Researcher: The target is a nucleotidyltransferase domain-containing protein from Bacillota.

Target sequence: MNHLLHVDDKLPLLPALFARYPEIVAVFLFGSYGTEYQHPGSDIDLAVYFSRQVSLALEADLLGEICDILRTDRVDLVNLNKAPLPLQFKAVSQGRLIYEADYIATCDYIESLLKQYHDFAIDLAFFYRDYDLALKEAIRENGG

Starting minibinder sequence: SDADEFQNVMSELLFEGLDAIAKGDFEGINRVLEKSKKRLEKLGVKDKEKVIKEIDETEAVEEDEKSEAVLKLSVFALGMKYKVQRQQ

Co-folded model of the target and the binder:
Amino acid sequence: MNHLLHVDDKLPLLPALFARYPEIVAVFLFGSYGTEYQHPGSDIDLAVYFSRQVSLALEADLLGEICDILRTDRVDLVNLNKAPLPLQFKAVSQGRLIYEADYIATCDYIESLLKQYHDFAIDLAFFYRDYDLALKEAIRENGG
Amino acid sequence: SDADEFQNVMSELLFEGLDAIAKGDFEGINRVLEKSKKRLEKLGVKDKEKVIKEIDETEAVEEDEKSEAVLKLSVFALGMKYKVQRQQ
């Protein structure tokens, strides 16, 4: 049975680690940890925005160092540069910014993400309206 | 704290507002805006009045302009969320 994670005293140690990686622009803590919805199965969800594409080896090294500092392996590390749009939106909209190396780059990323997600949501809504209209027309033509 | 609740309201406004757009639920957008405004009115956060003003302006927009207005509000709300967080 998993115990409720308690790493609040260790989280402040992470910015010094992140500062050693010049590729890191911003890091978000998201998910249920530290919220009223935290439960014994809750992991620590961290999302990282990089200034450029990074190797899997870099991601693995970073995750290992985070786990060492937090003294747990119950850490999910999300690379925002590669994550699906819905996951990026969740991390940024619900998350807490725990490290920021570049204020302007972070703001530019957030604005771009919201525009992309908004365009996606609009397209999906129009797709369903068009689908419903096409279905109604097909029923009428076939003797509906 | 009031600052924590302000940030929670900003996150929920963003999430629920864009979710309502994805579902084509424009009446749902107005419900999210009013819910958010009521929660903000209770808080002692100095930036709450700026957000309430933007919500009122978004509510006043016609349905065919509502989606774009929600996007502008979402960018503003997320900016305000992180502004308050940086001040802590």

Modeller: All structures and outcomes here are computed rather than measured, with each effect drawn from a comparison of predicted interfaces.

Researcher: What does L18F, in the binder's first helix, do?

Modeller: Predicted affinity increases greatly. Like leucine, the phenylalanine rests against the target's Phe89, Tyr117 and His118, and its broader ring probably fills this aromatic patch better. Nearby, binder Ala22 gains contact with target Leu124 and a backbone hydrogen bond with Ala125. This candidate becomes the working design.

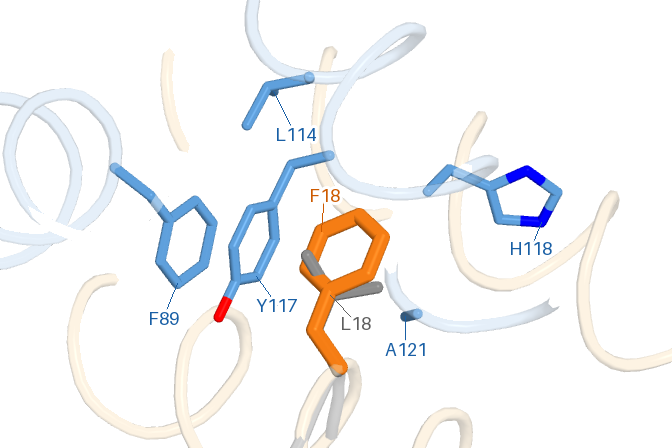
L18F, with the old side chain in gray, the new one in orange and target residues including Phe89, Tyr117 and His118 in blue. Each close-up shows one of several predicted models, with close polar atoms joined by dashes; the description keeps to bonds found in a majority of the models.

Researcher: How about L71E, in the fourth helix?

Modeller: It ranks worse, so leucine stays. Binder Leu71 lies against the target's Leu114, Lys115 and His118, and glutamate loses the Leu114 contact. A negative charge near the lysine apparently does not make up for the lost hydrophobic packing.

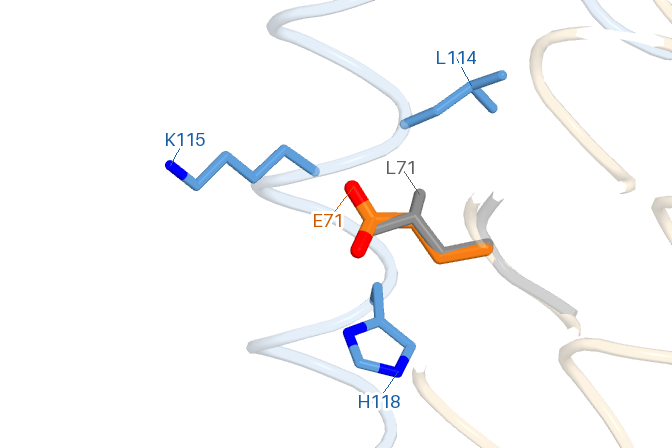
L71E beside target Leu114, Lys115 and His118.

Researcher: And R86Y, near the end of that helix?

Modeller: That is predicted to be very harmful, and arginine is retained. Binder Arg86 forms a salt bridge with target Glu100 and leans on Tyr103. Tyrosine trades these for packing and a backbone hydrogen bond at target Leu97, which suggests that the charge pair is hard to replace.

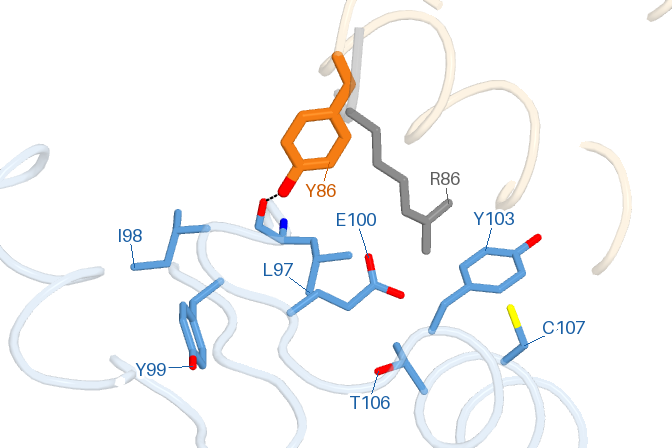
R86Y with target residues including Leu97, Glu100 and Tyr103.

Researcher: What happens with V75Y/Q85N, both in the fourth helix?

Modeller: Predicted affinity decreases sharply, and neither change is kept. Tyrosine preserves valine's contact with target Leu114 and adds a hydrogen bond to the Glu111 backbone. Asparagine, shorter than glutamine, loses the hydrogen bond to the target's Leu97 backbone and only grazes Arg96. Either the added bulk or the shortened reach could be responsible.

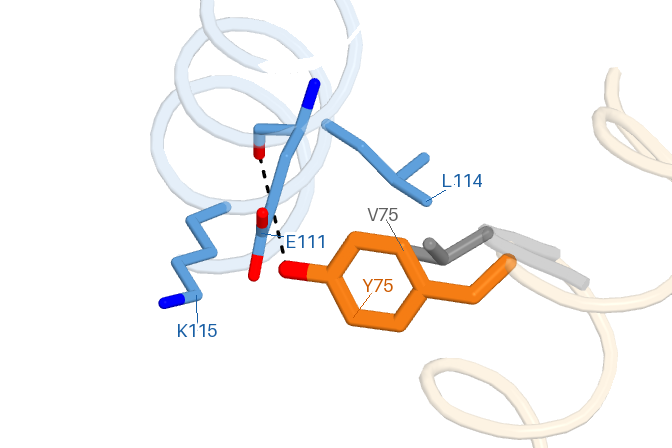
V75Y beside target Glu111, Leu114 and Lys115.

Researcher: How does I21L/S67A, spanning the first and fourth helices, compare?

Modeller: It ranks far worse and is dropped. Binder residue 21 shifts from target Ala121 to Ile122. Alanine at 67 also meets Ile122, while keeping its backbone hydrogen bond to target His118. Binder Ala22 loses target Leu124, among other shifts, but the cost cannot be assigned to either change.

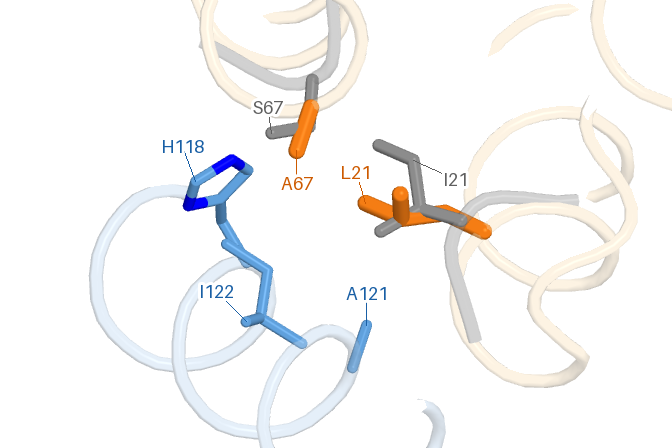
I21L/S67A near target His118, Ala121 and Ile122.

Researcher: What about F15I, in the first helix?

Modeller: This is expected to enhance affinity. Phenylalanine only brushes the target's Phe89 and Gln94, whereas isoleucine settles against Ser93 and Gln94. An aliphatic side chain may fit this stretch of target helix more easily than a rigid ring. F15I joins L18F in the working design.

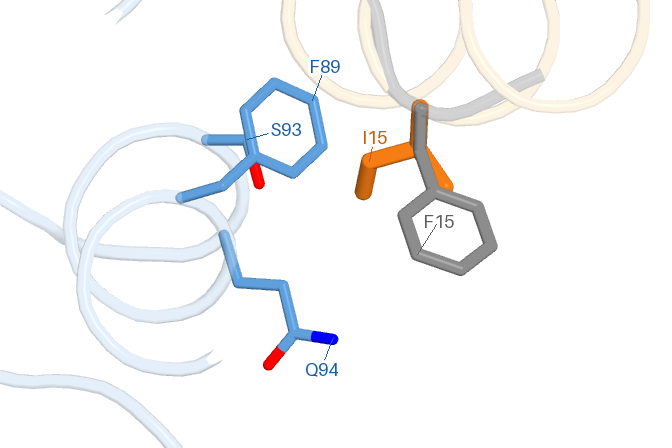
F15I beside target Phe89, Ser93 and Gln94.

Researcher: What does G24L do in the loop after that helix?

Modeller: Predicted affinity is essentially unchanged, so glycine stays. Glycine hardly reaches target Ala125, while leucine contacts both Ala125 and Arg129. Binder Arg86 loses some packing elsewhere, and the added loop contacts bring no net benefit.

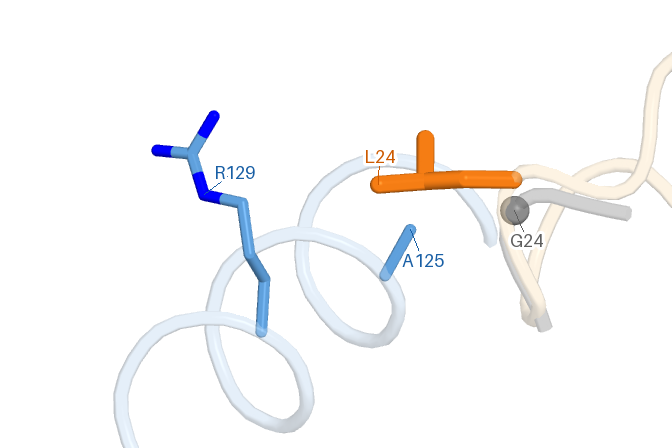
G24L beside target Ala125 and Arg129.

Researcher: And L71A/R86L, in the fourth helix?

Modeller: The pair is expected to reduce affinity greatly and is set aside. Alanine still touches target His118 but falls short of Leu114 and Lys115. Leucine at 86 cannot form the salt bridge to target Glu100. Both losses echo earlier candidates, though their shares here cannot be separated.

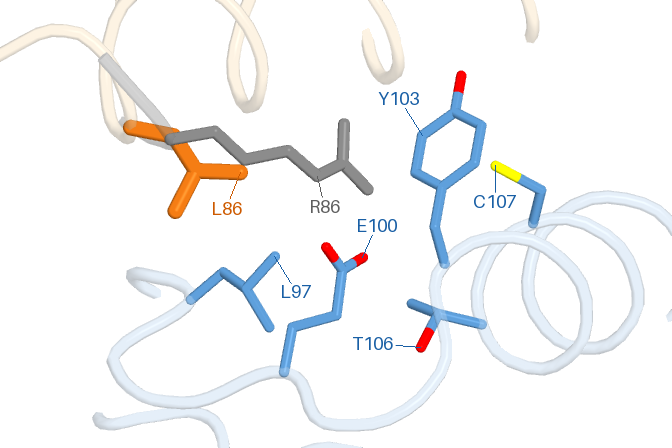
R86L with target residues including Leu97, Glu100 and Tyr103.

Researcher: How does S74V, in the same helix, fare?

Modeller: It ranks far worse, so serine remains. Both side chains merely skim target Leu114, and their own contacts do not explain the result. The effect may be indirect, since binder Leu71 loses target Leu114 and binder Tyr82 loses its packing against target Val92.

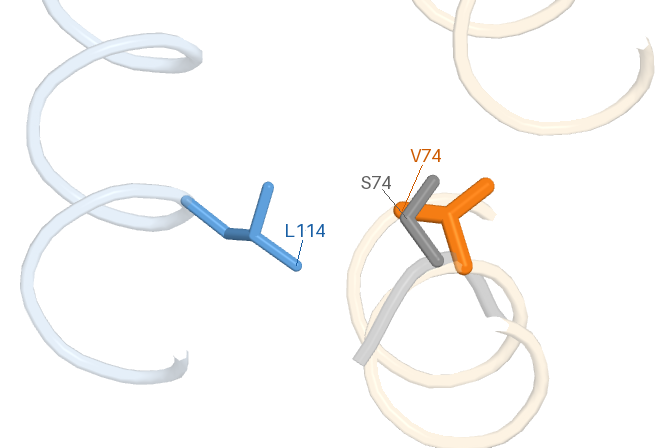
S74V near target Leu114.

Researcher: Back in the first helix, what about I15M?

Modeller: It is predicted to be harmless, with no real gain, and isoleucine stays. Methionine gives up target Ser93 but still lies against Gln94. That shared contact may be why both aliphatic residues serve here.

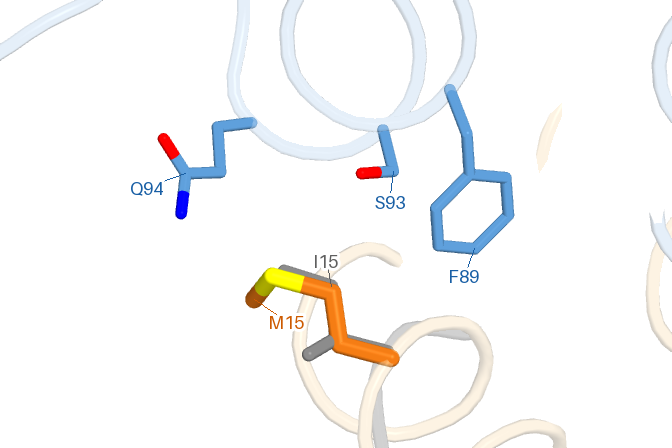
I15M beside target Phe89, Ser93 and Gln94.

Researcher: And A22M, further along that helix?

Modeller: The candidate ranks about the same and is not carried forward. Methionine keeps alanine's contacts with target Ala121 and Leu124 and extends to Tyr117 and Phe120. There seems to be room for it, although binder Leu78 and Arg86 lose some packing.

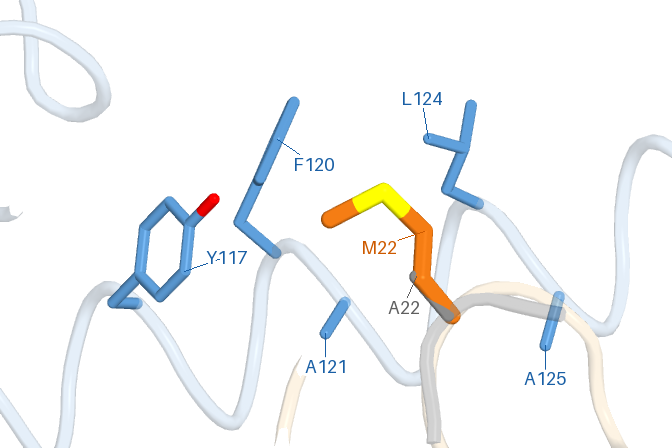
A22M among target residues including Tyr117, Phe120, Ala121 and Leu124.

Researcher: What comes of L71Y/V75A, a turn apart in the fourth helix?

Modeller: Predicted affinity hardly moves, and the working design stands. Tyrosine loses target Lys115 but holds Leu114 and His118, while alanine largely lets go of Leu114. The larger residue might offset the smaller one, but neither change is seen alone.

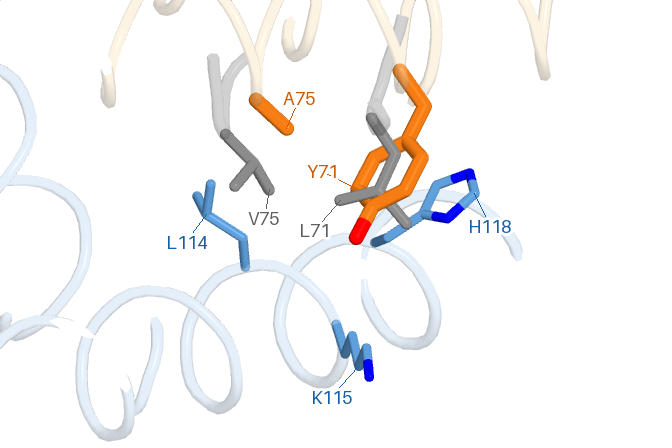
L71Y/V75A beside target Leu114, Lys115 and His118.

Researcher: What about A22P/S74A, in the first and fourth helices?

Modeller: Together they are predicted to be very harmful, so both are dropped. Proline contacts target Ala121 and Ala125, losing Leu124, and alanine at 74 makes no consistent contact. The backbone hydrogen bond from binder Ser67 to target His118 also disappears. Proline lacks an amide hydrogen and may distort its helix, though S74A could contribute too.

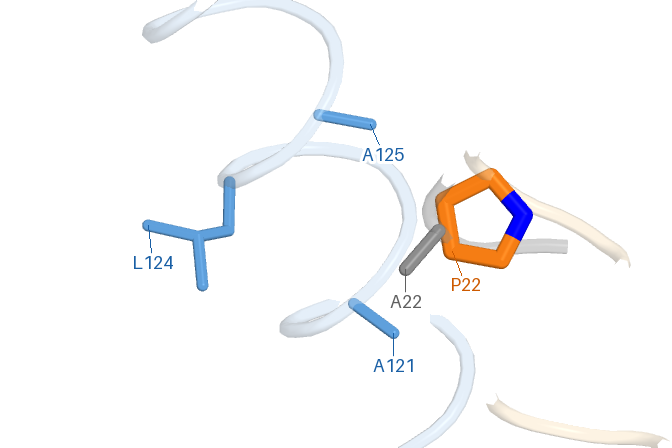
A22P beside target Ala121, Leu124 and Ala125.

Researcher: How does Q85I, near the binder's C-terminus, do?

Modeller: Predicted affinity decreases steeply, and glutamine is kept. Isoleucine still touches target Arg96, but its nonpolar side chain cannot hydrogen bond to the Leu97 backbone. That bond to the target's strand is probably much of what glutamine contributes.

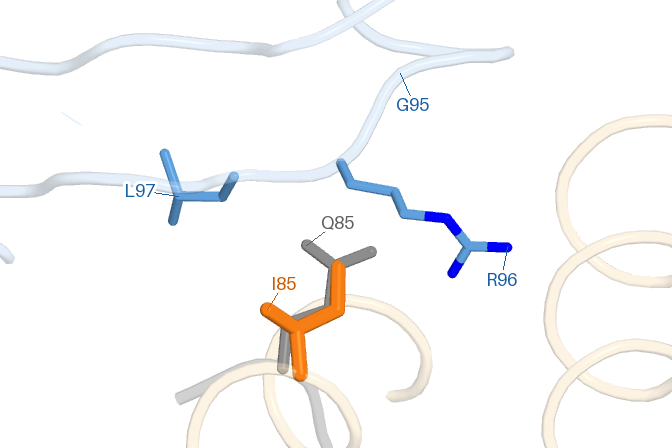
Q85I beside target Gly95, Arg96 and Leu97.

Researcher: And Y82L/Q85E, in the same region?

Modeller: It ranks about level with the working design, which stays as it is. Glutamate preserves the modelled hydrogen bond to the target's Leu97 backbone, consistent with a need for a long polar side chain. Leucine keeps target Leu97 and Ile110 but loses tyrosine's contacts with Phe28 and Val92, including a hydrogen bond. In this pairing, those appear dispensable.

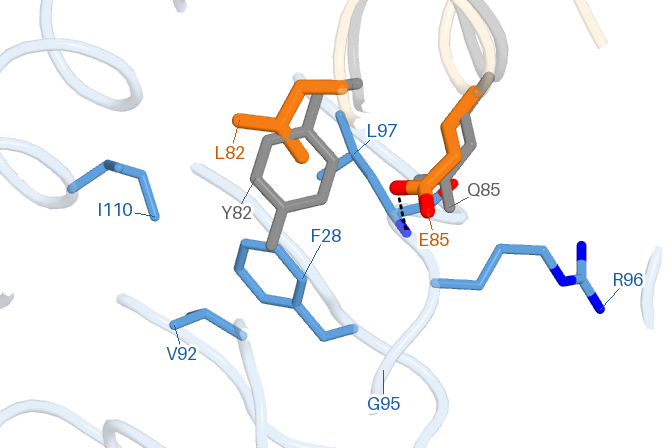
Y82L/Q85E with target residues including Phe28, Val92, Leu97 and Ile110.

Researcher: What does F18Y/A22P do in the first helix?

Modeller: It is expected to reduce affinity substantially and is not adopted. Tyrosine keeps the ring's aromatic partners and adds a hydrogen bond to the target's Leu114 backbone. Proline again swaps target Leu124 for Ala125. Its presence in both poorly ranked pairs makes it a suspect, but the tyrosine's own effect is unknown.

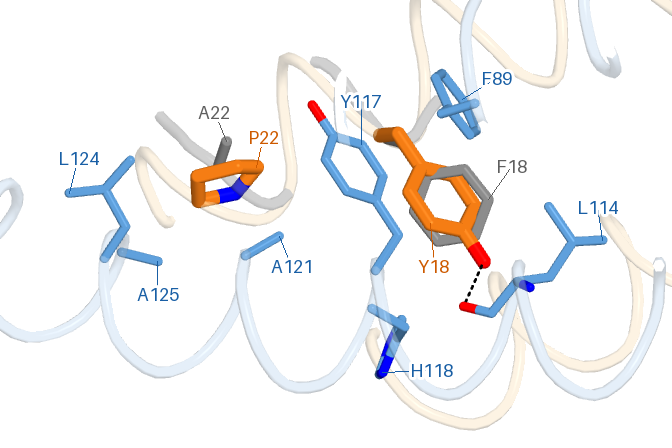
F18Y/A22P with target residues including Phe89, Leu114, Tyr117 and Ala125.

Researcher: What about L71I, in the fourth helix?

Modeller: That ranks far worse, so leucine remains. Isoleucine retains target His118 but loses Leu114 and Lys115, and binder Ser67 loses its backbone hydrogen bond to His118. Isoleucine is just as hydrophobic but branches nearer the backbone, so shape seems to matter. Glutamate and alanine also miss Leu114, whereas the tolerated tyrosine reaches it.

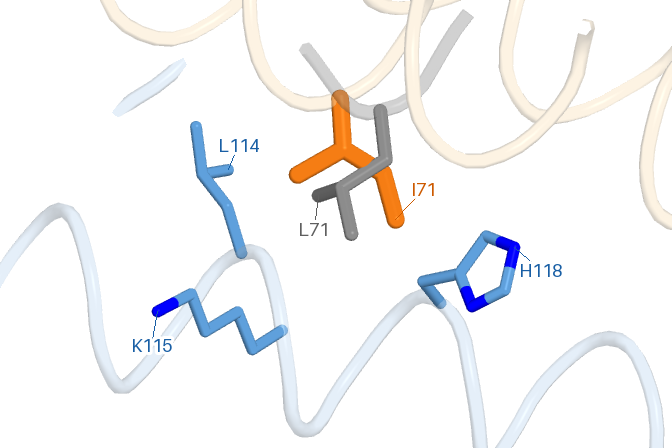
L71I beside target Leu114, Lys115 and His118.

Researcher: And L14I/G79L, in the first and fourth helices?

Modeller: The pair is predicted to be helpful and enters the working design. Binder residue 14 moves from target Leu114 to Phe89. Leucine at 79 reaches the target's Cys107 and Ile110, where glycine has no lasting contact. Covering that hydrophobic surface and replacing a flexible glycine within a helix could both help, but neither change can be credited alone.

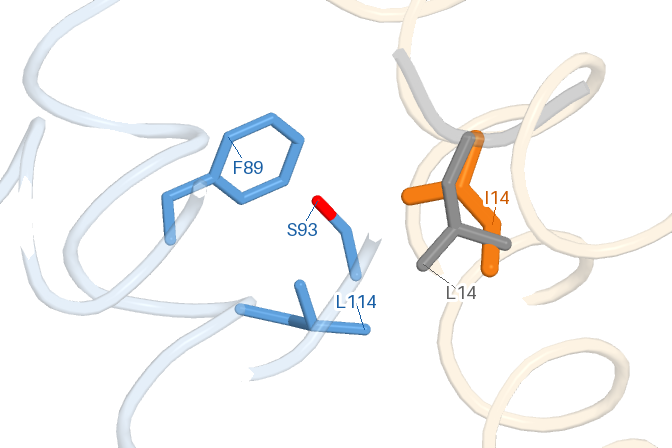
L14I beside target Phe89, Ser93 and Leu114.

Researcher: Which candidate ranks best overall?

Modeller: The one carrying L14I/F15I/L18F/G79L. It ranks far better than the start, and its interface is predicted with confidence.

Its sequence: SDADEFQNVMSELIIEGFDAIAKGDFEGINRVLEKSKKRLEKLGVKDKEKVIKEIDETEAVEEDEKSEAVLKLSVFALLMKYKVQRQQ

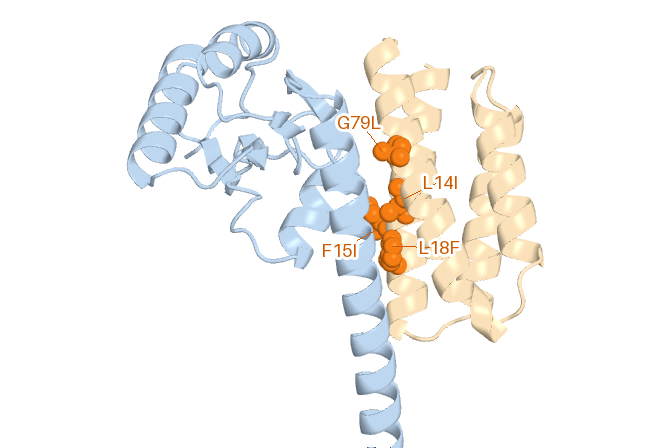
The final complex, with the target in pale blue, the binder in pale orange and side chains that differ from the start as orange spheres.

Researcher: What does this target want from a binder?

Modeller: The predictions favor closely fitted hydrophobic side chains on the binder's first and fourth helices, with polar anchors alongside. In the first helix, the clearest preference is phenylalanine at 18, against target Phe89, Tyr117 and His118. Isoleucine or methionine suits position 15, beside target Gln94. Isoleucine at 14 and leucine at 79 are favored as a pair, the latter covering target Cys107 and Ile110.

In the fourth helix, position 71 does best with a side chain that reaches target Leu114, either leucine or tyrosine accompanied by V75A. Position 85 favors a polar group long enough to bond with the target's Leu97 backbone, and 86 favors arginine facing target Glu100.

The predictions argue against giving up those anchors, and against glutamate or isoleucine at 71 and valine at 74. Proline at 22, V75Y/Q85N and I21L/S67A also look unfavorable, though that evidence comes only from paired changes. Larger side chains at 22 or 24 add contacts without raising predicted affinity, so where a side chain fits appears to matter more than how much it touches.